Q: The target is an avirulence protein from Phytophthora megakarya.

Target sequence: MRLKNTSVKLKENRSLLEWLKYTEAYAWPRGKTLDRLTEVAPEKEVAIFLQGLKNVPSMKTIGHKLQLAQFEQWWRMDMTSHDLAKSLGILKISESMGTEKSILFFEYRLFLLKKALPSTP

Starting nanobody, numbered sequentially along the chain: DVQLQESGGGSVQAGGSLTLSCTASGLVYEISAMGWYRQAPGKERELIATIRKGGRTNYKDSVQGRFIITRDNTGDNTKSTVTLQMNRLKPEDTAVYYCNTGLYFSKLQTWGQGTRVTVSS

This is the structural model for those sequences.
């Protein structure tokens, strides 16, 4: 069944934000929460949405945790930061500086650098 | 969109070899994996080999050691090509072979049109 909630940006959907707080309160596995988000929006839009949630004080922690879970999924599929940049349409970082897309790119690049470091306990 | 073009099928005697090729074009930077399925007459389509962006391969037991999937990463950022080298072919390898892609940002799969392989005893 396809949801009809398509004309409103995800971060402006108050029912969605309340639902996310519910999933956190009931300790849903992060992968389960991500799967449900990607059923209602394209995965790239979910990624940008999660980056934006980090700017909402009450949502910052869940936004960060879900973003890391999404990055883990991408990393397990061997996605490079170059692949992400091309997929987001980033031609030059300097022209995209400060946008949610550029910040998302830098966050994933940082995540990959941390994965490459030895012994990350 | 990703478009797939398969080639290399045909007829061969048992014990012979064939090489299949699949070239993906379009959104190639979103491809996480490519692979080959086959479908014999009256049977279900089965996955026989995959290769991930990072190079990790997986094979169905019945083709392990006889089939080799490789990925051509040379030069052309607008295309992604994989080959399936099929050695020591047996009559039971007779099937239509389909190229397939997995994507980073979608659970939808892209399929080629199929190429027929006939192995006569």
């Amino acid at each position: 069944m396809r949801l009809k909630n398509t004309s409103v940006k995800l971060k402006e959907n108050r029912s969605l934000l309340e639902w996310l707080k519910y999933t956190e309160a009931y300790a849903w596995p992060r992968g389960k929460t991500l799967d449900r988000l990607t059923e209602v929006a394209p995965e790239k839009e979910v990624a940008i949405f999660l980056q934006g949630l980090k700017n909402v004080p009450s949502m910052k922690t869940i936004g960060h945790k879900l973003q890391l879970a999404q990055f883990e999924q991408w990393w397990r599929m061997d996605m490079t930061s170059h692949d992400l940049a091309k997929s987001l349409g980033i031609l030059k970082i300097s022209e995209s500086m400060g946008t949610e897309k550029s910040i998302l790119f830098f966050e994933y690049r940082l995540f990959l650098l941390k994965k490459a470091l030895p012994s990350t306990p | 969109d990703v478009q797939l073009q398969e080639s290399g099928g045909g007829s061969v005697q048992a014990g012979g070899s064939l090489t299949l090729s699949c070239t993906a074009s379009g959104l190639v930077y979103e491809i996480s994996a490519m692979g080959w399925y086959r479908q014999a007459p009256g049977k279900e389509r089965e996955l026989i080999a995959t290769i991930r962006k990072g190079g990790r391969t997986n094979y169905k037991d019945s083709v392990q050691g006889r089939f080799i999937i490789t990925r051509d990463n040379t030069g052309d950022n607008t295309k992604s090509t994989v080959t399936l080298q099929m050695n020591r072919l047996k009559p039971e390898d007779t099937a239509v072979y389909y190229c397939n892609t997995g994507l980073y940002f979608s659970k939808l799969q892209t399929w080629g049109q199929g190429t027929r392989v006939t192995v006569s005893s």

A: Every structure and binding outcome here is a computed prediction rather than a measurement.

Q: The first step is G54K+G102Q. The binder's Gly54, in CDR2, only grazes target Asp78, and its Gly102, in CDR3, has no lasting contact. What happens?

A: Predicted affinity increases, and this becomes the parent, the design that further changes build on. Lys54 lies against target Asp78, while Gln102 still makes no steady contact. A positive side chain plausibly suits that acidic spot, but neither change is tested alone.

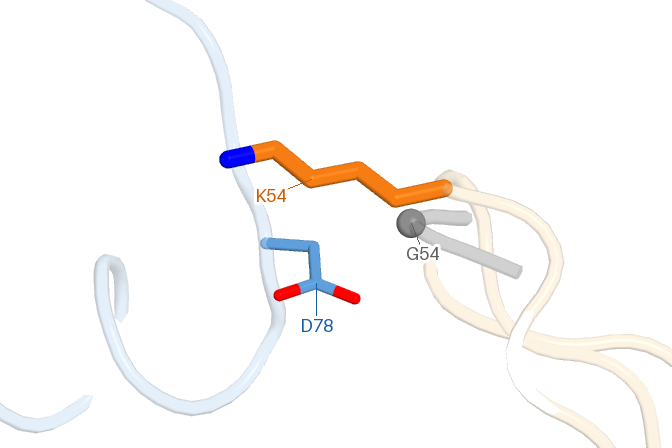
G54K beside target Asp78, with the old side chain gray, the new one orange and target residues blue. Only one of the repeated predictions is pictured each time, with dashes for its possible hydrogen bonds; the text counts only contacts that most of the models share.

Q: What about E30M? The binder's Glu30, in CDR1, forms a salt bridge with target Lys44 and rests against Ser87.

A: Computed binding goes down, so the parent stays. Met30 merely brushes target Ser87. The binder's Tyr104 also trades its hydrogen bond to target Asp83 for bonds to the backbone of Met77 and Met79. The likely cost is the salt bridge, which neutral methionine cannot make.

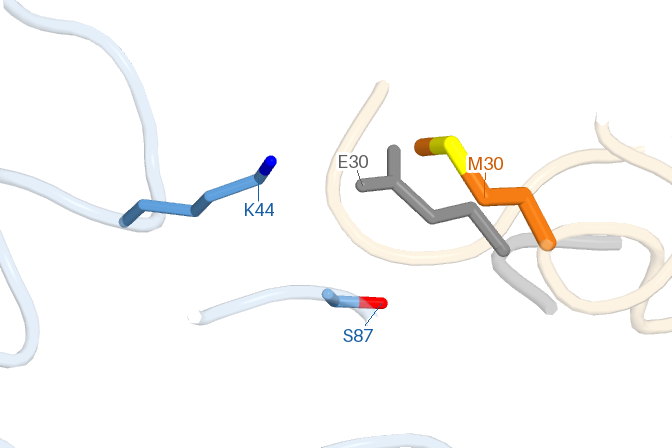
E30M with target Lys44 and Ser87.

Q: E30Y+S32W+L103D replaces that same glutamate, along with the binder's Ser32 in CDR1 and Leu103 in CDR3, both lightly touching target Met77.

A: The modelled interaction gets much weaker, and the changes are dropped. No reliable pose emerges, so new contacts cannot be read. Lost charge pairing, crowding by large rings or a new charge near target Met77 could each contribute.

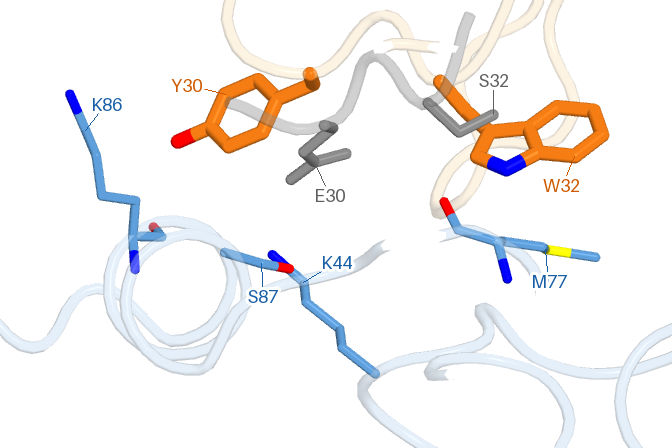
E30Y and S32W with target Lys44, Met77, Lys86 and Ser87.

Q: And E30R+K54G? The binder's Glu30 pairs with target Lys44, and its Lys54 leans on Asp78.

A: Predicted affinity is lower, and the parent is unchanged. Arg30 finds no steady partner, perhaps because it shares the positive charge of target Lys44. Gly54 hydrogen-bonds to target Asp78 through its backbone. The binder's Tyr104 loses its packing with target Asp78 and Asp83 and its bond to Asp83, gaining bonds to the Met77 and Met79 backbone. Either change could be responsible.

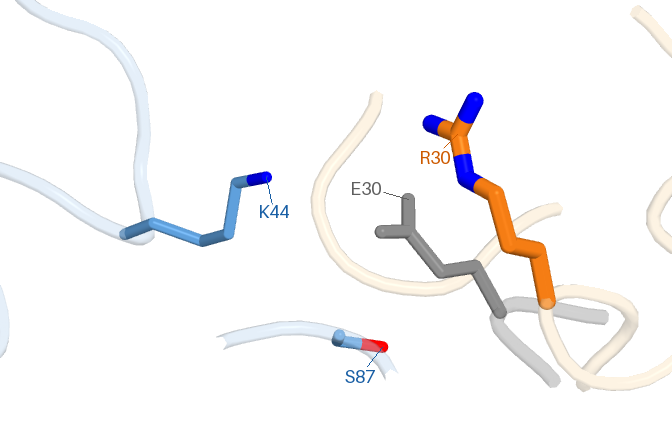
E30R with target Lys44 and Ser87.

Q: In Y29L+L103F, the binder's Tyr29, in CDR1, starts against target Lys86, and its Leu103 just reaches Met77. How does that fare?

A: Computed binding goes down sharply, and neither change is kept. The docking is too uncertain to interpret. Leucine may cover target Lys86 less well than a flat ring, or phenylalanine may be too bulky at 103.

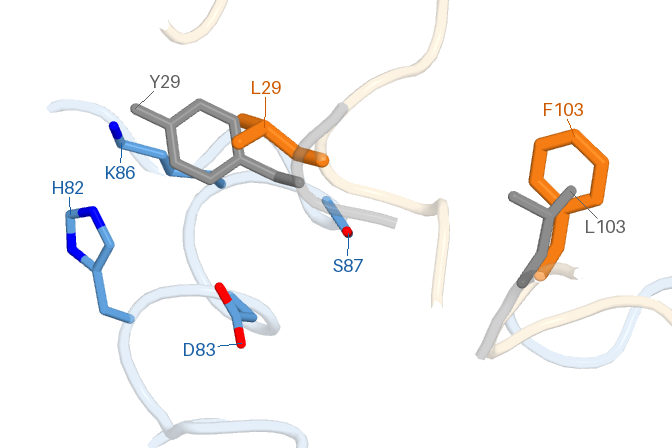
Y29L and L103F with target His82, Asp83, Lys86 and Ser87.

Q: E30D keeps the negative charge of the binder's Glu30, which faces target Lys44 and Ser87, but shortens the side chain by a carbon.

A: Predicted affinity decreases greatly, leaving no trustworthy pose, so Glu30 stays. Charge alone seems insufficient, and aspartate may fall short of target Lys44. The contacts do not explain why it fares worse than methionine.

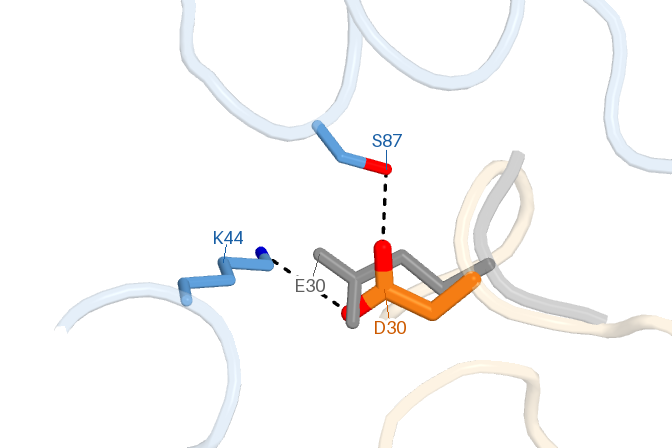
E30D with target Lys44 and Ser87.

Q: What does S106N do? The binder's Ser106, in CDR3, makes only slight contact with target Glu43.

A: The modelled interaction gets much stronger, making this the new parent. Asn106 hydrogen-bonds to the backbone of target Thr38 and Glu43, nestles against Pro42 and Glu43, and bonds to Glu43 through its own backbone. The binder's Glu30 also gains a hydrogen bond to target Ser87. The amide, which both donates and accepts hydrogen bonds, probably reaches backbone groups that serine cannot.

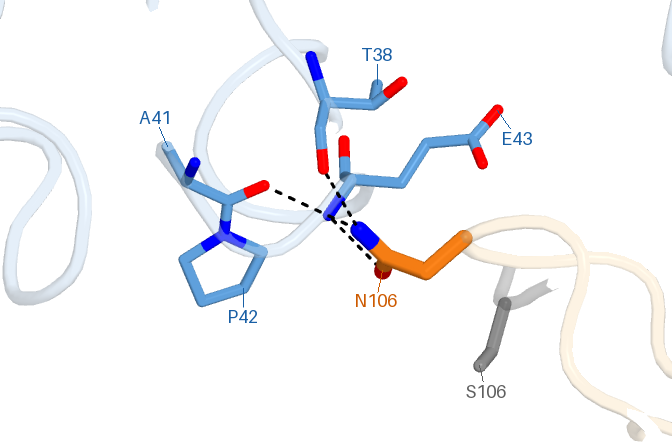
S106N with target Thr38, Ala41, Pro42 and Glu43.

Q: F105Y+N106R alters that asparagine, bonded to target Thr38 and Glu43, and its CDR3 neighbour Phe105, which sits among target Glu43, Lys44, Trp74, Met79 and Ser87.

A: Predicted affinity is far lower, and the parent stands. The binder has no dependable placement. An added hydroxyl may fit poorly in the partly hydrophobic pocket, or arginine may be too long to reproduce asparagine's bonds.

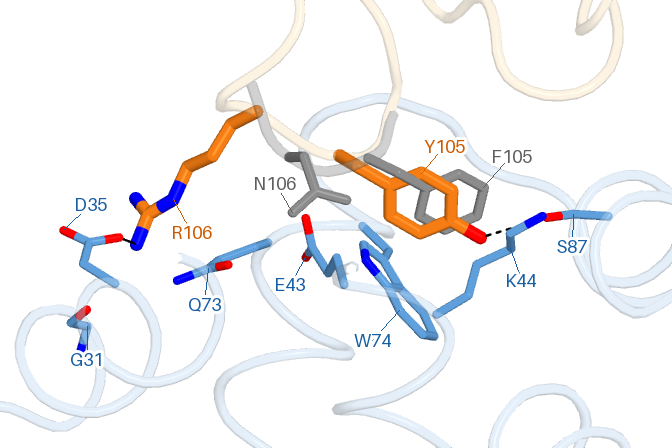
F105Y and N106R with target Gly31, Asp35, Glu43, Lys44, Gln73, Trp74 and Ser87.

Q: How about E30D+S32N+K54S? The binder's Glu30 engages target Lys44 and Ser87, its Ser32 rests on Met77, and its Lys54 on Asp78.

A: Computed binding goes down steeply, with no credible pose, and all are discarded. E30D did similar damage alone in an earlier parent, so this says little about the other changes.

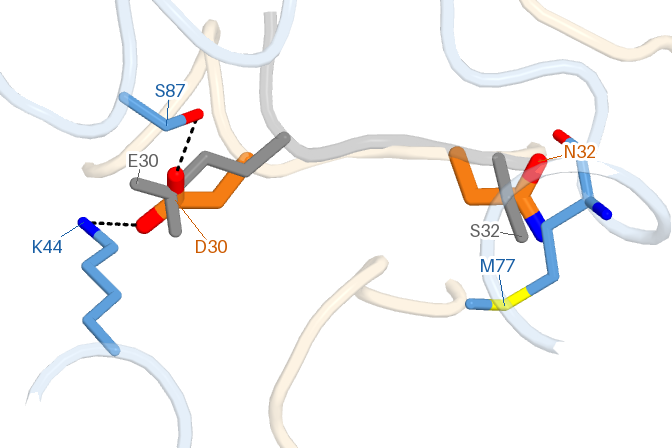
E30D and S32N with target Lys44, Met77 and Ser87.

Q: E30T puts a short, neutral residue where the binder's Glu30 bridges to target Lys44 and hydrogen-bonds to Ser87.

A: The modelled interaction gets weaker, so glutamate is retained. Thr30 only skims target Ser87, although the binder's Ser32 gains a hydrogen bond to the Met77 backbone. Taken with methionine and aspartate, this suggests the position needs both length and negative charge.

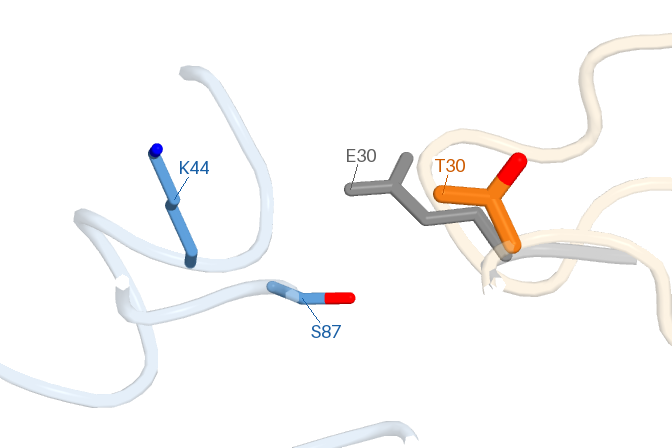
E30T with target Lys44 and Ser87.

Q: Next is Y29W+R52S+F105L. The binder's Tyr29 lies against target Lys86 and Ser87, and its Phe105 occupies the pocket by Trp74 and Met79. Its Arg52, in CDR2, bonds to the target's Arg76 backbone and forms a salt bridge with Asp78.

A: Predicted affinity decreases substantially, and nothing is carried forward. The complex cannot be placed with confidence. Serine cannot keep the salt bridge, and leucine may underfill the pocket, but the changes cannot be separated.

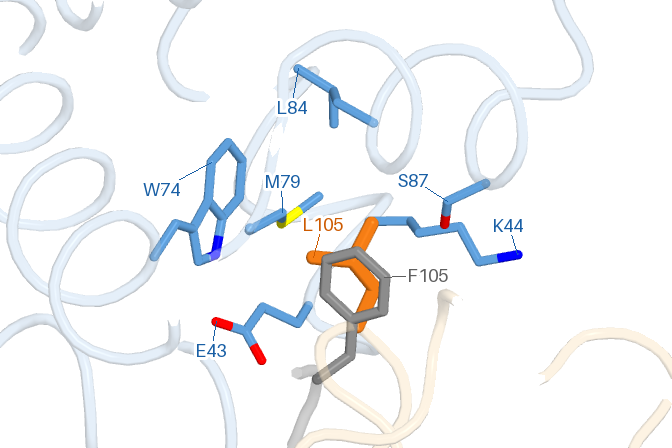
F105L with target Glu43, Lys44, Trp74, Met79, Leu84 and Ser87.

Q: What of R56S+L103G+L108K? The binder's Arg56 in CDR2 and Leu108 in CDR3 have no steady target contact, and its Leu103 grazes target Met77.

A: Predicted affinity is higher, and this becomes the parent. Ser56 and Lys108 also lack steady contacts, and Gly103 still just touches target Met77. Elsewhere, the binder's Ser32 gains a bond to the target's Met77 backbone and its Arg52 settles against Asp78, while its Lys107 loses a salt bridge with target Asp35. The loops may sit differently, but the contacts do not clearly explain the gain.

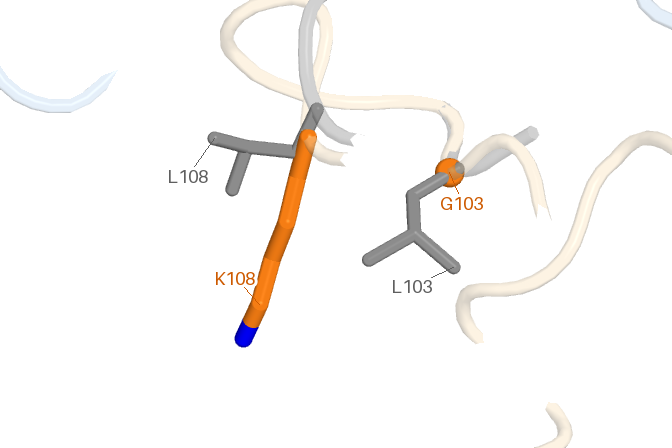
L103G and L108K, with no target residue near enough to draw.

Q: Consider Y29I+Y104W. The binder's Tyr29 now spans target Asp83, Lys86 and Ser87. Its Tyr104, in CDR3, lies along target Met77, Asp78, Met79 and Asp83, hydrogen-bonding to Asp83 and the Asp78 backbone.

A: The modelled interaction gets far weaker, so both tyrosines stay. Ile29 touches only target Lys86, and Trp104 keeps the packing without the hydrogen bonds. The binder's Lys107 regains target Asp35, but its Glu30 slips off Ser87, and its Ser32 and Lys54 lose their bonds to Met77 and Asp78. Tyrosine's hydroxyl probably matters at 104, though Ile29 may share the blame.

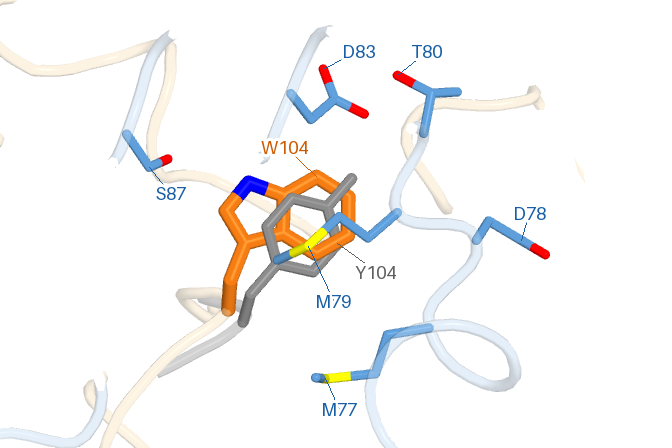
Y104W with target Met77, Asp78, Met79, Thr80, Asp83 and Ser87.

Q: And Y29S alone, removing the binder's ring from target Asp83, Lys86 and Ser87?

A: Computed binding goes down, and Tyr29 remains. Ser29 reaches only target Lys86, while the binder's Arg52 loses its packing against target Asp78 and its Lys54 loses a backbone bond there. The ring likely covers more of the target helix and helps steady the binder.

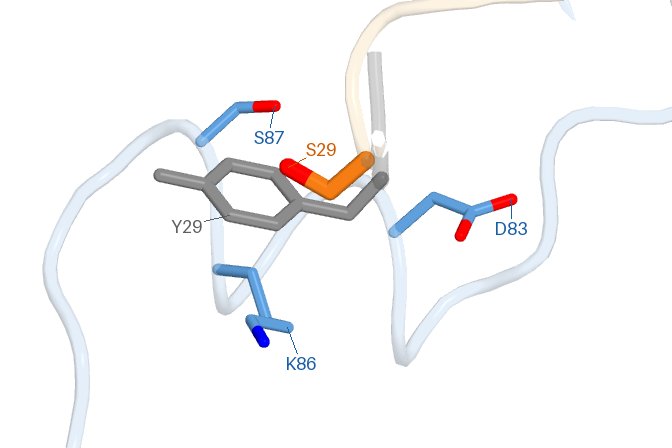
Y29S with target Asp83, Lys86 and Ser87.

Q: K54S+F105L+N106S shrinks the binder's Lys54 at target Asp78, its Phe105 by Trp74 and Met79, and its Asn106, now bonded to the Thr38, Ala41 and Glu43 backbone. What follows?

A: Predicted affinity is much lower, no convincing pose forms, and the parent holds. Undoing the earlier gain at 106 probably contributes, and the other changes may add to the loss.

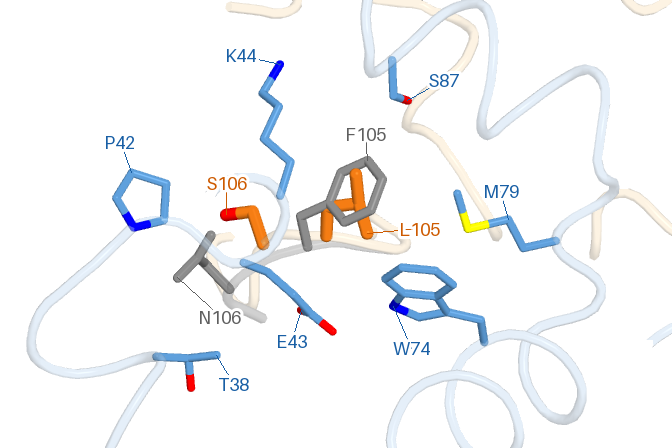
F105L and N106S with target Thr38, Pro42, Glu43, Lys44, Trp74, Met79 and Ser87.

Q: What about E30S+S32Y+K54G? The binder's Glu30 pairs with target Lys44, its Ser32 bonds to the Met77 backbone, and its Lys54 holds Asp78.

A: Computed binding goes down markedly, and the changes are set aside. The pose is unreliable. Serine cannot form the salt bridge, and tyrosine may crowd target Met77, but no single cause is isolated.

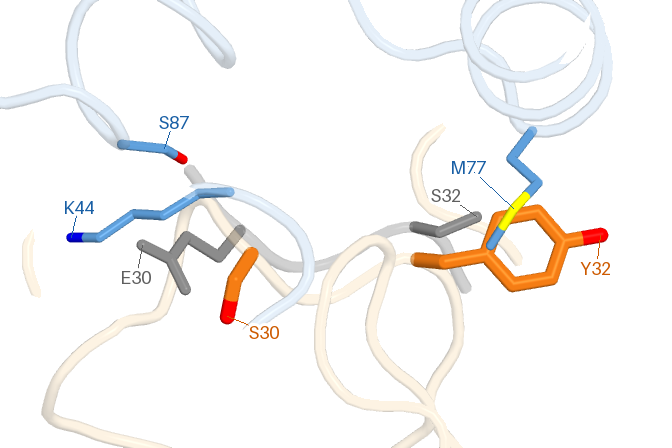
E30S and S32Y with target Lys44, Met77 and Ser87.

Q: Which design is best overall?

A: The one carrying G54K+R56S+G102Q+L103G+S106N+L108K. Its predicted affinity is far higher than the starting design's, and its interface is modelled with confidence.

Its sequence is: DVQLQESGGGSVQAGGSLTLSCTASGLVYEISAMGWYRQAPGKERELIATIRKKGSTNYKDSVQGRFIITRDNTGDNTKSTVTLQMNRLKPEDTAVYYCNTQGYFNKKQTWGQGTRVTVSS

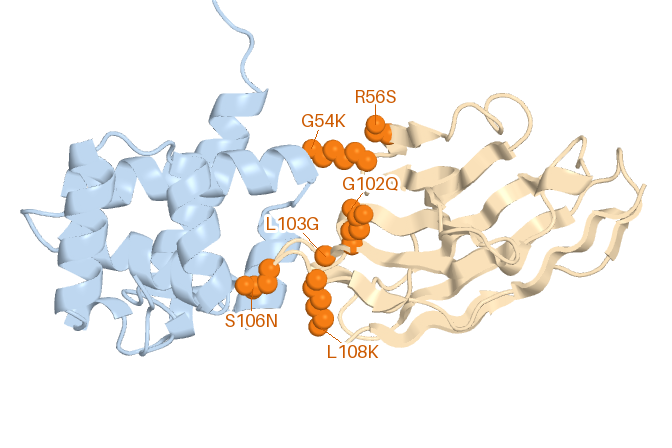
The final complex, with the target pale blue, the binder pale orange and side chains that differ from the start as orange spheres.

Q: What does this target want from a binder?

A: The predictions most clearly favor asparagine at binder position 106, bonding to the target backbone at Thr38, Ala41 and Glu43, and glutamate at 30, reaching target Lys44. They also favor tyrosine at 29, over target Asp83, Lys86 and Ser87.

Other preferences are less certain, since they rest on combined changes or contacts alone. The binder's Tyr104 supplies a ring and hydroxyl near target Asp78 and Asp83, its Phe105 fills the pocket by Trp74 and Met79, and its small Ser32 fits beside Met77. Its positive Arg52, Lys53 and Lys54 complement target Asp78 and Asp83.

The predictions argue against shortening or neutralizing the binder's Glu30 and against shrinking its Tyr29. More tentatively, they discourage bulky rings at 32 or 103 and any replacement of the binder's Tyr104, Phe105 or Asn106.